Student: The target is a response regulator receiver domain-containing protein from Pseudomonadota, possibly just one domain of it. Its site spans helices and neighbouring loops.

Target: MKISVLVVEDDAFIRMDAVEIVQSAGYEVFEAANADEAIVRLEQYPAIAIVLTDVEMPGSMNGIQLAFAIRDRWPPIHVIVVSGRMRPGADELPEYVPFIAKPYQPAQIEAALRAAA

Starting minibinder: QRRRGRMSAEQRRARIRAFFRELRRLIRPYLDLKDRARAARKKGGPVSPELARELAALSEEFARIRRAYREAKR

Structure prediction before any mutation:
């Protein structure tokens, strides 16, 4: 039985790589280019158990704001954040939300997914 | 009547992995270029012609990889 992961990333090339990493690790993958799309996917697919989100993305919410919204509306969901420019402080994220720096290796994503599963 | 043969699921996955290995080698320079372009735009002007050429060249490389990936997926 595959665990479902939502990848939230506005850059099409980086999103394509993240999706392949997650899919190759044996997860079912959903995609969103921004937080609004991510919310739509979460409402459509209750089976999503993990969200992998970029911090720096344009739109209504950045990835930190999205992580808090998910905690509030879907508390069983595990969120993993990635960022290339800004390292969030420990107090800036919800509890138990790990951070991965870009660029990341597949093994980093795979390990975070296993810990969240 | 021999068509280019149907790849096995394993052969297809291996080809896809090779495409992503190539793409991943380009991600660090791509992120660096994006950061430089963001910094230039923050100053309120267009990016330099040199930076624009670098971004265009790398975008073409990604587009080539993406087309090959789509062809491998059918």
């Amino acid at each position: 039985m595959k665990i479902s992961v939502l990848v939230v990333e506005d850059d099409a090339f980086i999103r394509m790589d993240a999706v392949e990493i997650v899919q190759s690790a044996g997860y079912e993958v959903f995609e969103a280019a921004n937080a609004d799309e991510a919310i739509v996917r979460l409402e459509q697919y209750p089976a999503i158990a993990i969200v992998l989100t970029d911090v720096e993305m344009p739109g209504s919410m950045n990835g930190i704001q999205l992580a808090f919204a998910i905690r509030d509306r879907w508390p069983p969901i595990h969120v993993i954040v990635v960022s290339g420019r800004m390292r969030p402080g420990a107090d800036e994220l919800p509890e138990y939300v790990p951070f991965i720096a870009k660029p990341y290796q597949p093994a980093q994503i795979e390990a975070a997914l296993r810990a969240a599963a | 009547q021999r068509r280019r043969g149907r790849m096995s699921a394993e052969q297809r996955r291996a080809r896809i992995r090779a495409f992503f290995r190539e793409l991943r080698r380009l991600i660090r320079p791509y992120l660096d270029l994006k950061d430089r372009a963001r910094a230039a735009r923050k100053k309120g002007g267009p990016v330099s012609p040199e930076l624009a050429r670098e971004l265009a060249a790398l975008s073409e490389e990604f587009a080539r990889i993406r087309r090959a990936y789509r062809e491998a997926k059918r």

How do they meet?

Tutor: The binder's first helix runs from target M16, D17 and E20 to the loops bearing D11, R85 and P103. Its second helix covers target F13 and M16. All structures and binding effects here are predictions, not experimental observations.

Student: What does A39D+F62L+E71A do?

Tutor: Predicted affinity increases greatly, making this the running best. On the first helix, D39 forms a salt bridge with target R85, where alanine had no lasting contact. On the second, L62 replaces phenylalanine against target F13, while position 71 stays off the interface. The new charge pair and a better fit around F13 may both contribute.

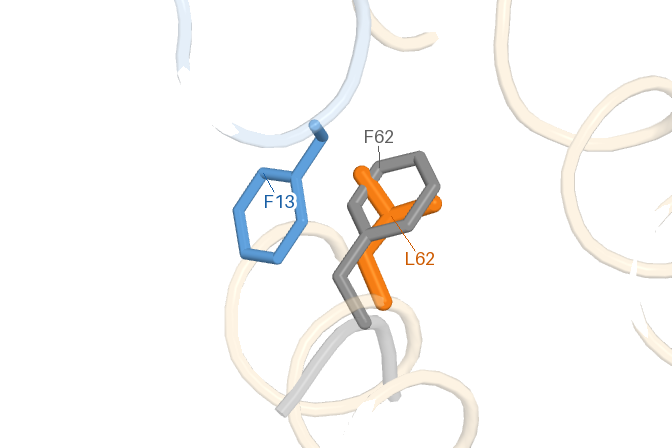
F62L beside target F13, with the old side chain gray, the new one orange and target residues blue. Throughout, dashed lines are the polar contacts of just the one model drawn; the discussion ignores those that don't recur across predictions.

Student: Building on that, what about R24K+D39N+A63E+R66I?

Tutor: It ranks far lower. R24 paired with target D17 and lay against P106, whereas lysine turns to target E20. Neutral N39 loses the bridge to target R85, and E63 leaves F13, although I66 keeps arginine's partners. Preserving a charge need not preserve its pairing.

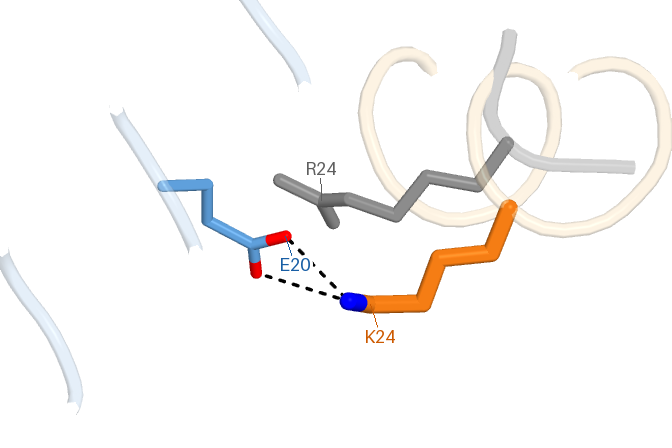
R24K near target E20, with the old binder laid onto the new pose.

Student: And R36Q+S59E+A63G?

Tutor: This is predicted to be tolerated, with no real gain, so the running best stays. Position 36 lies off the interface, and 59 only grazes target F13 either way. Glycine at 63 loosens the contact with F13, apparently at little cost.

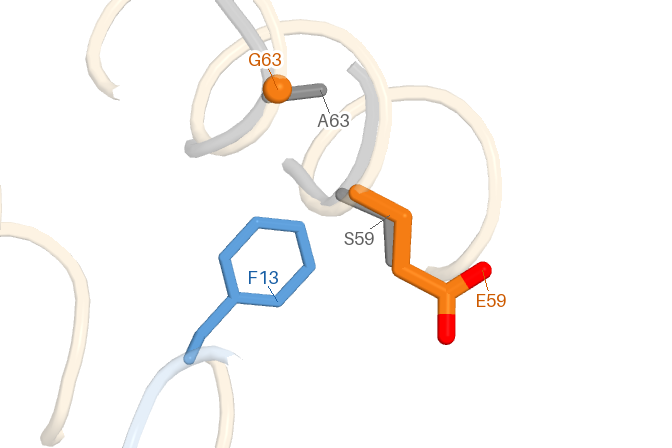
A63G and S59E beside target F13.

Student: How does F20L+L62E+A63K fare?

Tutor: It is expected to hurt badly. Binder F20 spanned target M16, D17 and E20, but leucine reaches only E20. K63 loses target F13, and E62 puts a charge against that ring, where shedding water is probably costly.

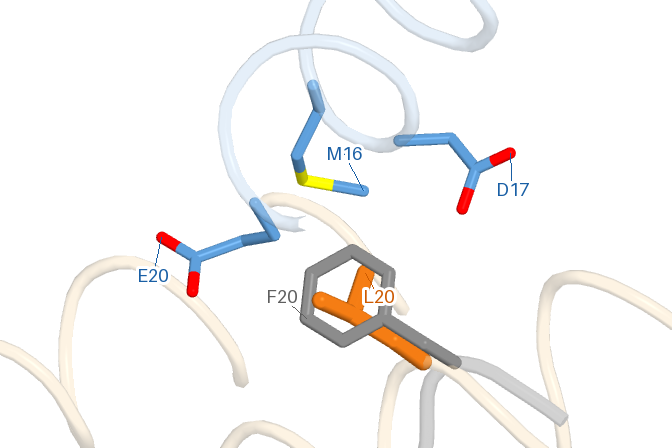
F20L with target M16, D17 and E20.

Student: What about Y30F+D35M+D39E?

Tutor: It is predicted to weaken binding. F30 still lies against target D11 and F13 but lacks the hydroxyl that hydrogen-bonded to D11. M35 shifts to target G84, and neither it nor E39 keeps a salt bridge to R85. These polar losses plausibly add up.

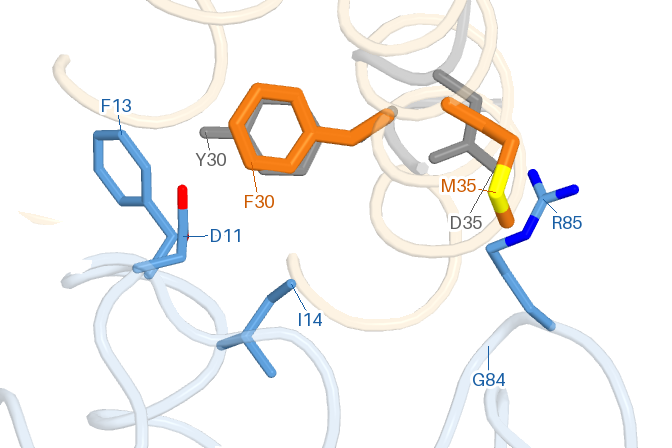
Y30F and D35M with target D11, F13, I14, G84 and R85.

Student: And L62Y+A63M+R66M, on the second helix?

Tutor: Predicted affinity decreases sharply. Y62 still meets target F13, but both methionines lose it, with M66 keeping only target M16. Binder L23 and L31 lose contacts too, suggesting that added bulk here disturbs how both helices sit.

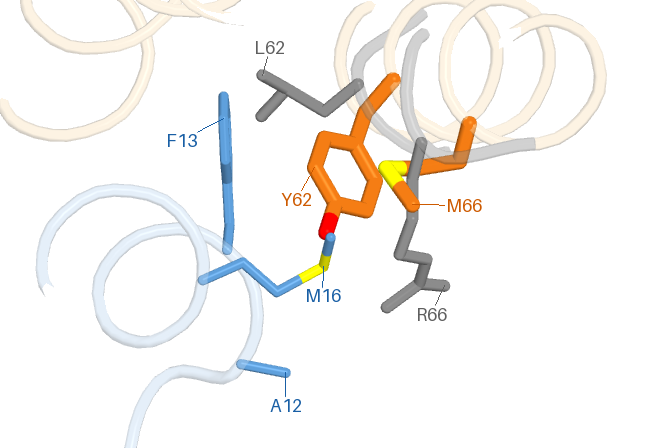
R66M and L62Y with target A12, F13 and M16.

Student: What happens with F20A+R24A+D39E+A63L?

Tutor: The variant ranks much lower. A20 no longer reaches target M16 or D17, and A24 gives up the D17 salt bridge and P106 contact. Since E39 still pairs with target R85 and L63 still meets F13, the two shortened side chains are the likelier cause.

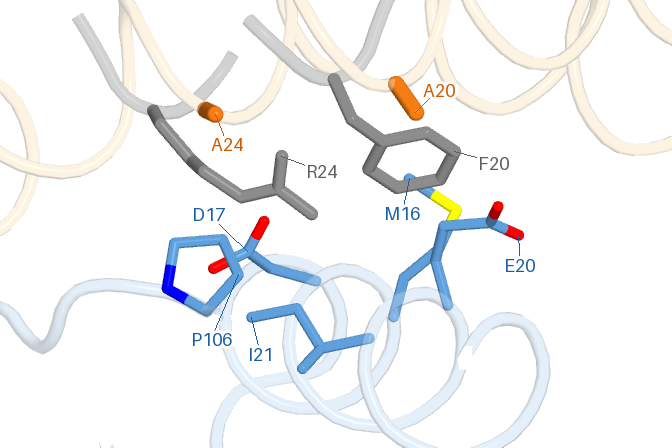
R24A and F20A with target M16, D17, E20 and P106.

Student: How about L23Y+R28Y+D39S?

Tutor: It is predicted to be very damaging. Both tyrosines keep the earlier contacts and add hydrogen bonds to the target backbone, Y23 at F13 and Y28 at Y104. S39 loses the bridge to target R85. The rings may fit awkwardly, but the contacts alone do not explain so large a drop.

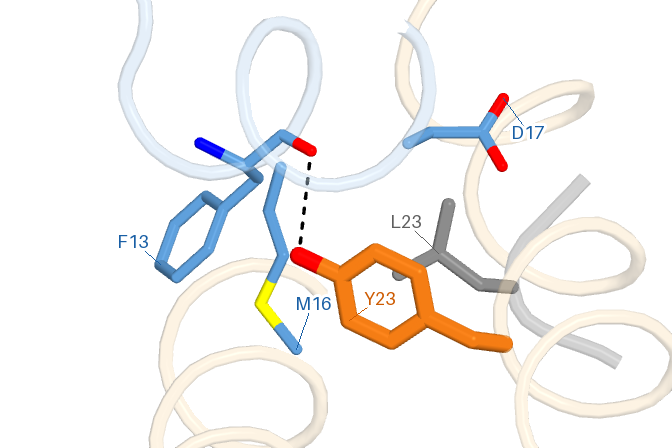
L23Y with target F13, M16 and D17.

Student: And R24G+Y30L+R66K?

Tutor: This is predicted to weaken binding greatly. G24 cannot bridge to target D17, L30 trades target D11 and F13 for I14, and K66 lets go of target M16. Glycine may also destabilize the first helix.

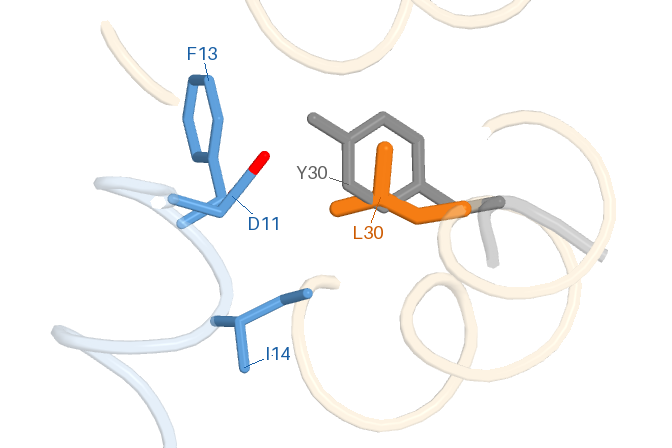
Y30L with target D11, F13 and I14.

Student: What does L23M+L31F+L62I do?

Tutor: It ranks far lower. M23 exchanges target D17 for F13, which binder A63 stops touching. F31 keeps leucine's target partners, I14, K102 and P103, and I62 stays on F13. With all three still hydrophobic, shape may be the problem, though the contacts leave that open.

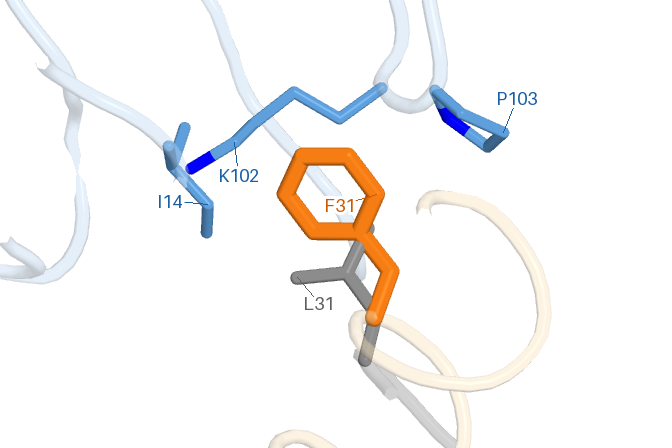
L31F with target I14, K102 and P103.

Student: What about L23P+D39E+R66F?

Tutor: It is expected to hurt severely. No reliable bound arrangement emerges, so the new contacts are unknown. L23 lay against target M16 and D17, and proline, lacking a backbone amide hydrogen, may disrupt the helix there.

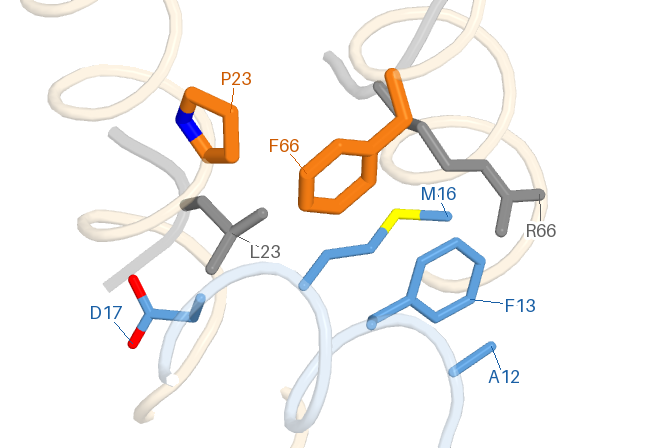
R66F and L23P with target A12, F13, M16 and D17.

Student: And L31N+L62F+A63I?

Tutor: Predicted affinity decreases steeply. Polar N31 only brushes target I14 and loses K102 and P103, probably leaving a nonpolar patch poorly covered. The larger F62 and I63 still meet target F13, but binder R66 no longer does.

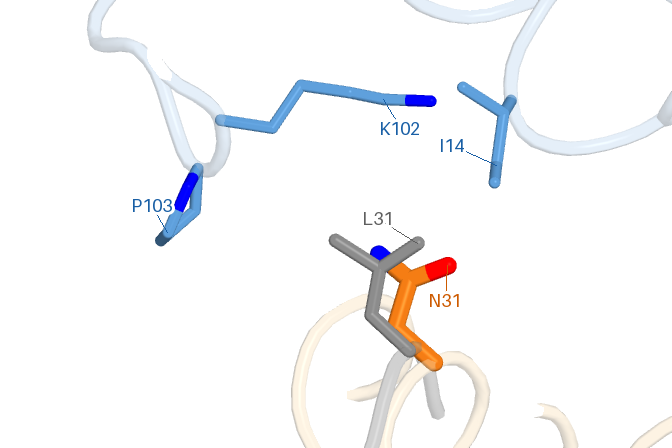
L31N with target I14, K102 and P103.

Student: How does F20W+R24M+D35G+A63P fare?

Tutor: It is predicted to be highly damaging, and the binder's placement is too uncertain to read contacts. The changes remove charges that paired with target D17 and R85 and put glycine and proline into helices, any of which could contribute.

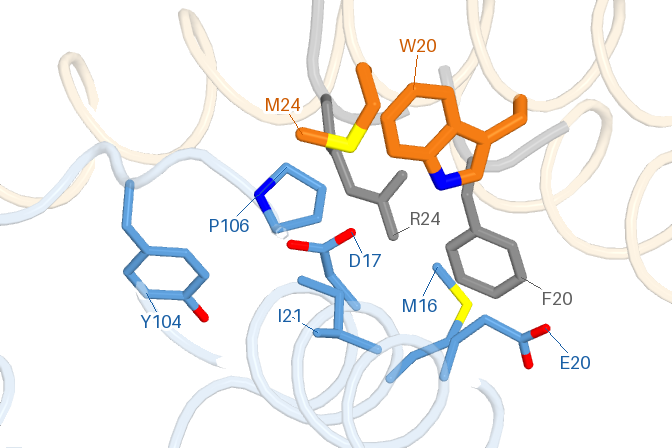
R24M and F20W with target M16, D17, E20 and P106.

Student: What about F20M+I27L+R38F+S59E?

Tutor: This is predicted to strengthen binding and becomes the running best. M20 keeps phenylalanine's reach across target M16, D17 and E20. L27 settles against target D17 and E59 against F13, where their predecessors made only glancing contacts. R38 paired with target E56 but sat near the positive R85; F38 rests on R85, presumably relieving that repulsion. Binder Y69 and K73 also gain polar contacts with target E20. No single change can take the credit.

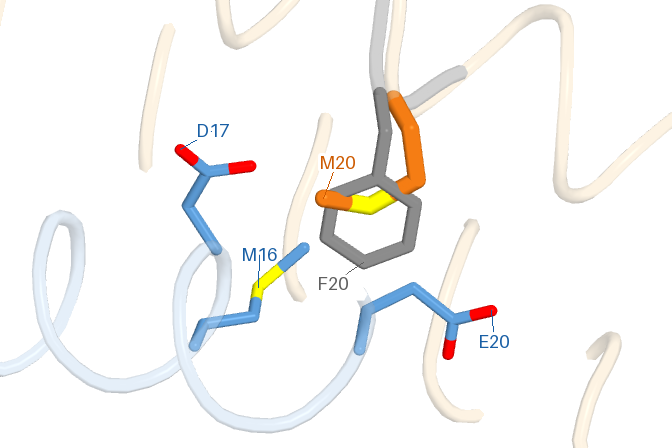
F20M with target M16, D17 and E20.

Student: From there, what does I16Y+Y30F+R66W do?

Tutor: It ranks much lower. Binder Y16 gains a hydrogen bond to target E20, but F30 loses the one to D11. W66 keeps target F13 and M16, while binder M20, L23 and A63 each lose contact, perhaps through crowding.

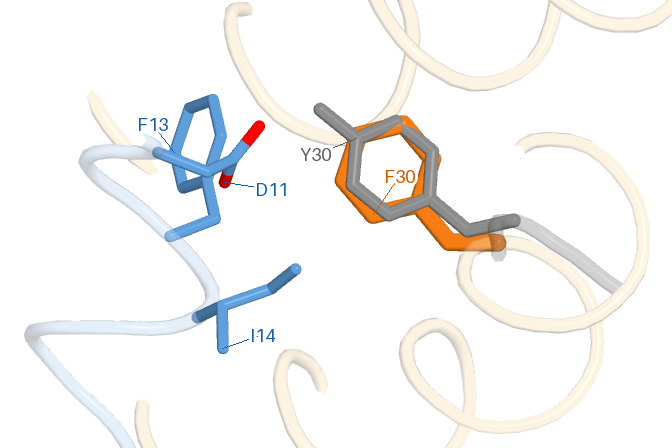
Y30F with target D11, F13 and I14.

Student: And I16V+F38Y+D39S?

Tutor: It is predicted to be tolerated, ranking about level, and is not carried forward. Binder V16 sits closer to target E20, and Y38 rests on R85 as phenylalanine did. S39 drops the R85 salt bridge, so that pair seems dispensable here, unless the other changes compensate.

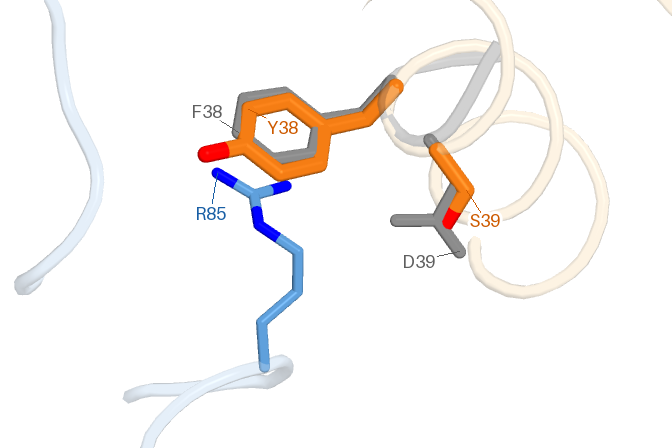
F38Y and D39S beside target R85.

Student: What happens with R28V+L31I+D35L?

Tutor: It is predicted to be advantageous and becomes the running best. V28 keeps target P103, and I31 keeps I14, K102 and P103. L35 trades the salt bridge with target R85 for packing across E56, G84 and R85. Binder L27 and Y30 also gain contact with target I14. Broader nonpolar coverage may outweigh the lost charge pair.

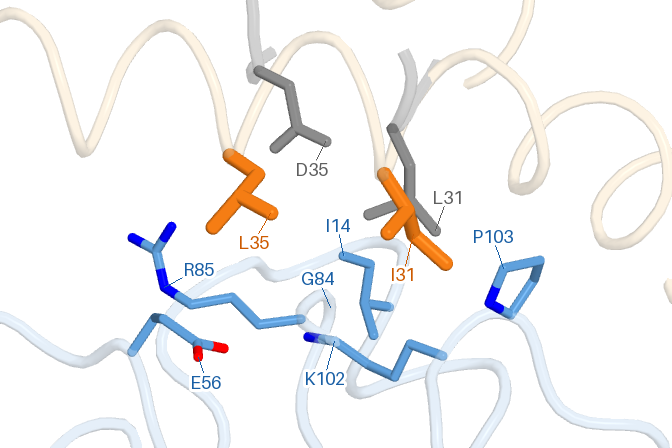
L31I and D35L with target I14, E56, G84, R85, K102 and P103.

Student: Which design is best overall?

Tutor: That variant, which ranks far higher than the start. It carries A39D+F62L+E71A, F20M+I27L+R38F+S59E and R28V+L31I+D35L.

Final design: QRRRGRMSAEQRRARIRAFMRELRRLLVPYIDLKLRAFDARKKGGPVSPELARELAALEEELARIRRAYRAAKR

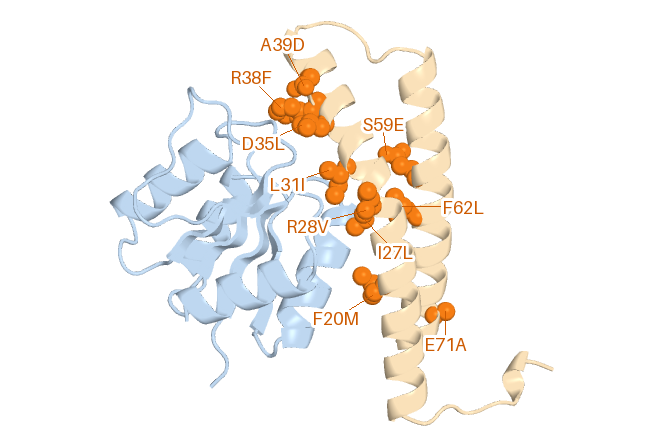
The final complex, with the target pale blue, the binder pale orange and side chains that differ from the start as orange spheres.

Student: So what does this target want from a binder?

Tutor: The changes came in groups, so each preference is an inference. On the first helix, the predictions favor R24 paired with target D17 and Y30 hydrogen-bonded to target D11; every variant altering either ranks lower. Binder K34, never varied, also pairs with D11, while the bridge from D39 to target R85 appears optional in some settings.

Around these, they favor well-fitted nonpolar side chains: methionine or phenylalanine at 20, leucine at 23 and 27, and leucine or isoleucine at 31. Even the target's charged loops accept them, with binder L35 against R85 and F38 finally lying on E56, M57 and P58. On the second helix, they favor L62, a small residue at 63 and R66 around target F13.

They disfavor helical prolines, short side chains at 20 and 24, a polar residue at 31, and extra bulk or charge at 62 and 63. Larger rings at 23, 31 and 66 also appear only in lower-ranking variants, even when contacts are kept or added.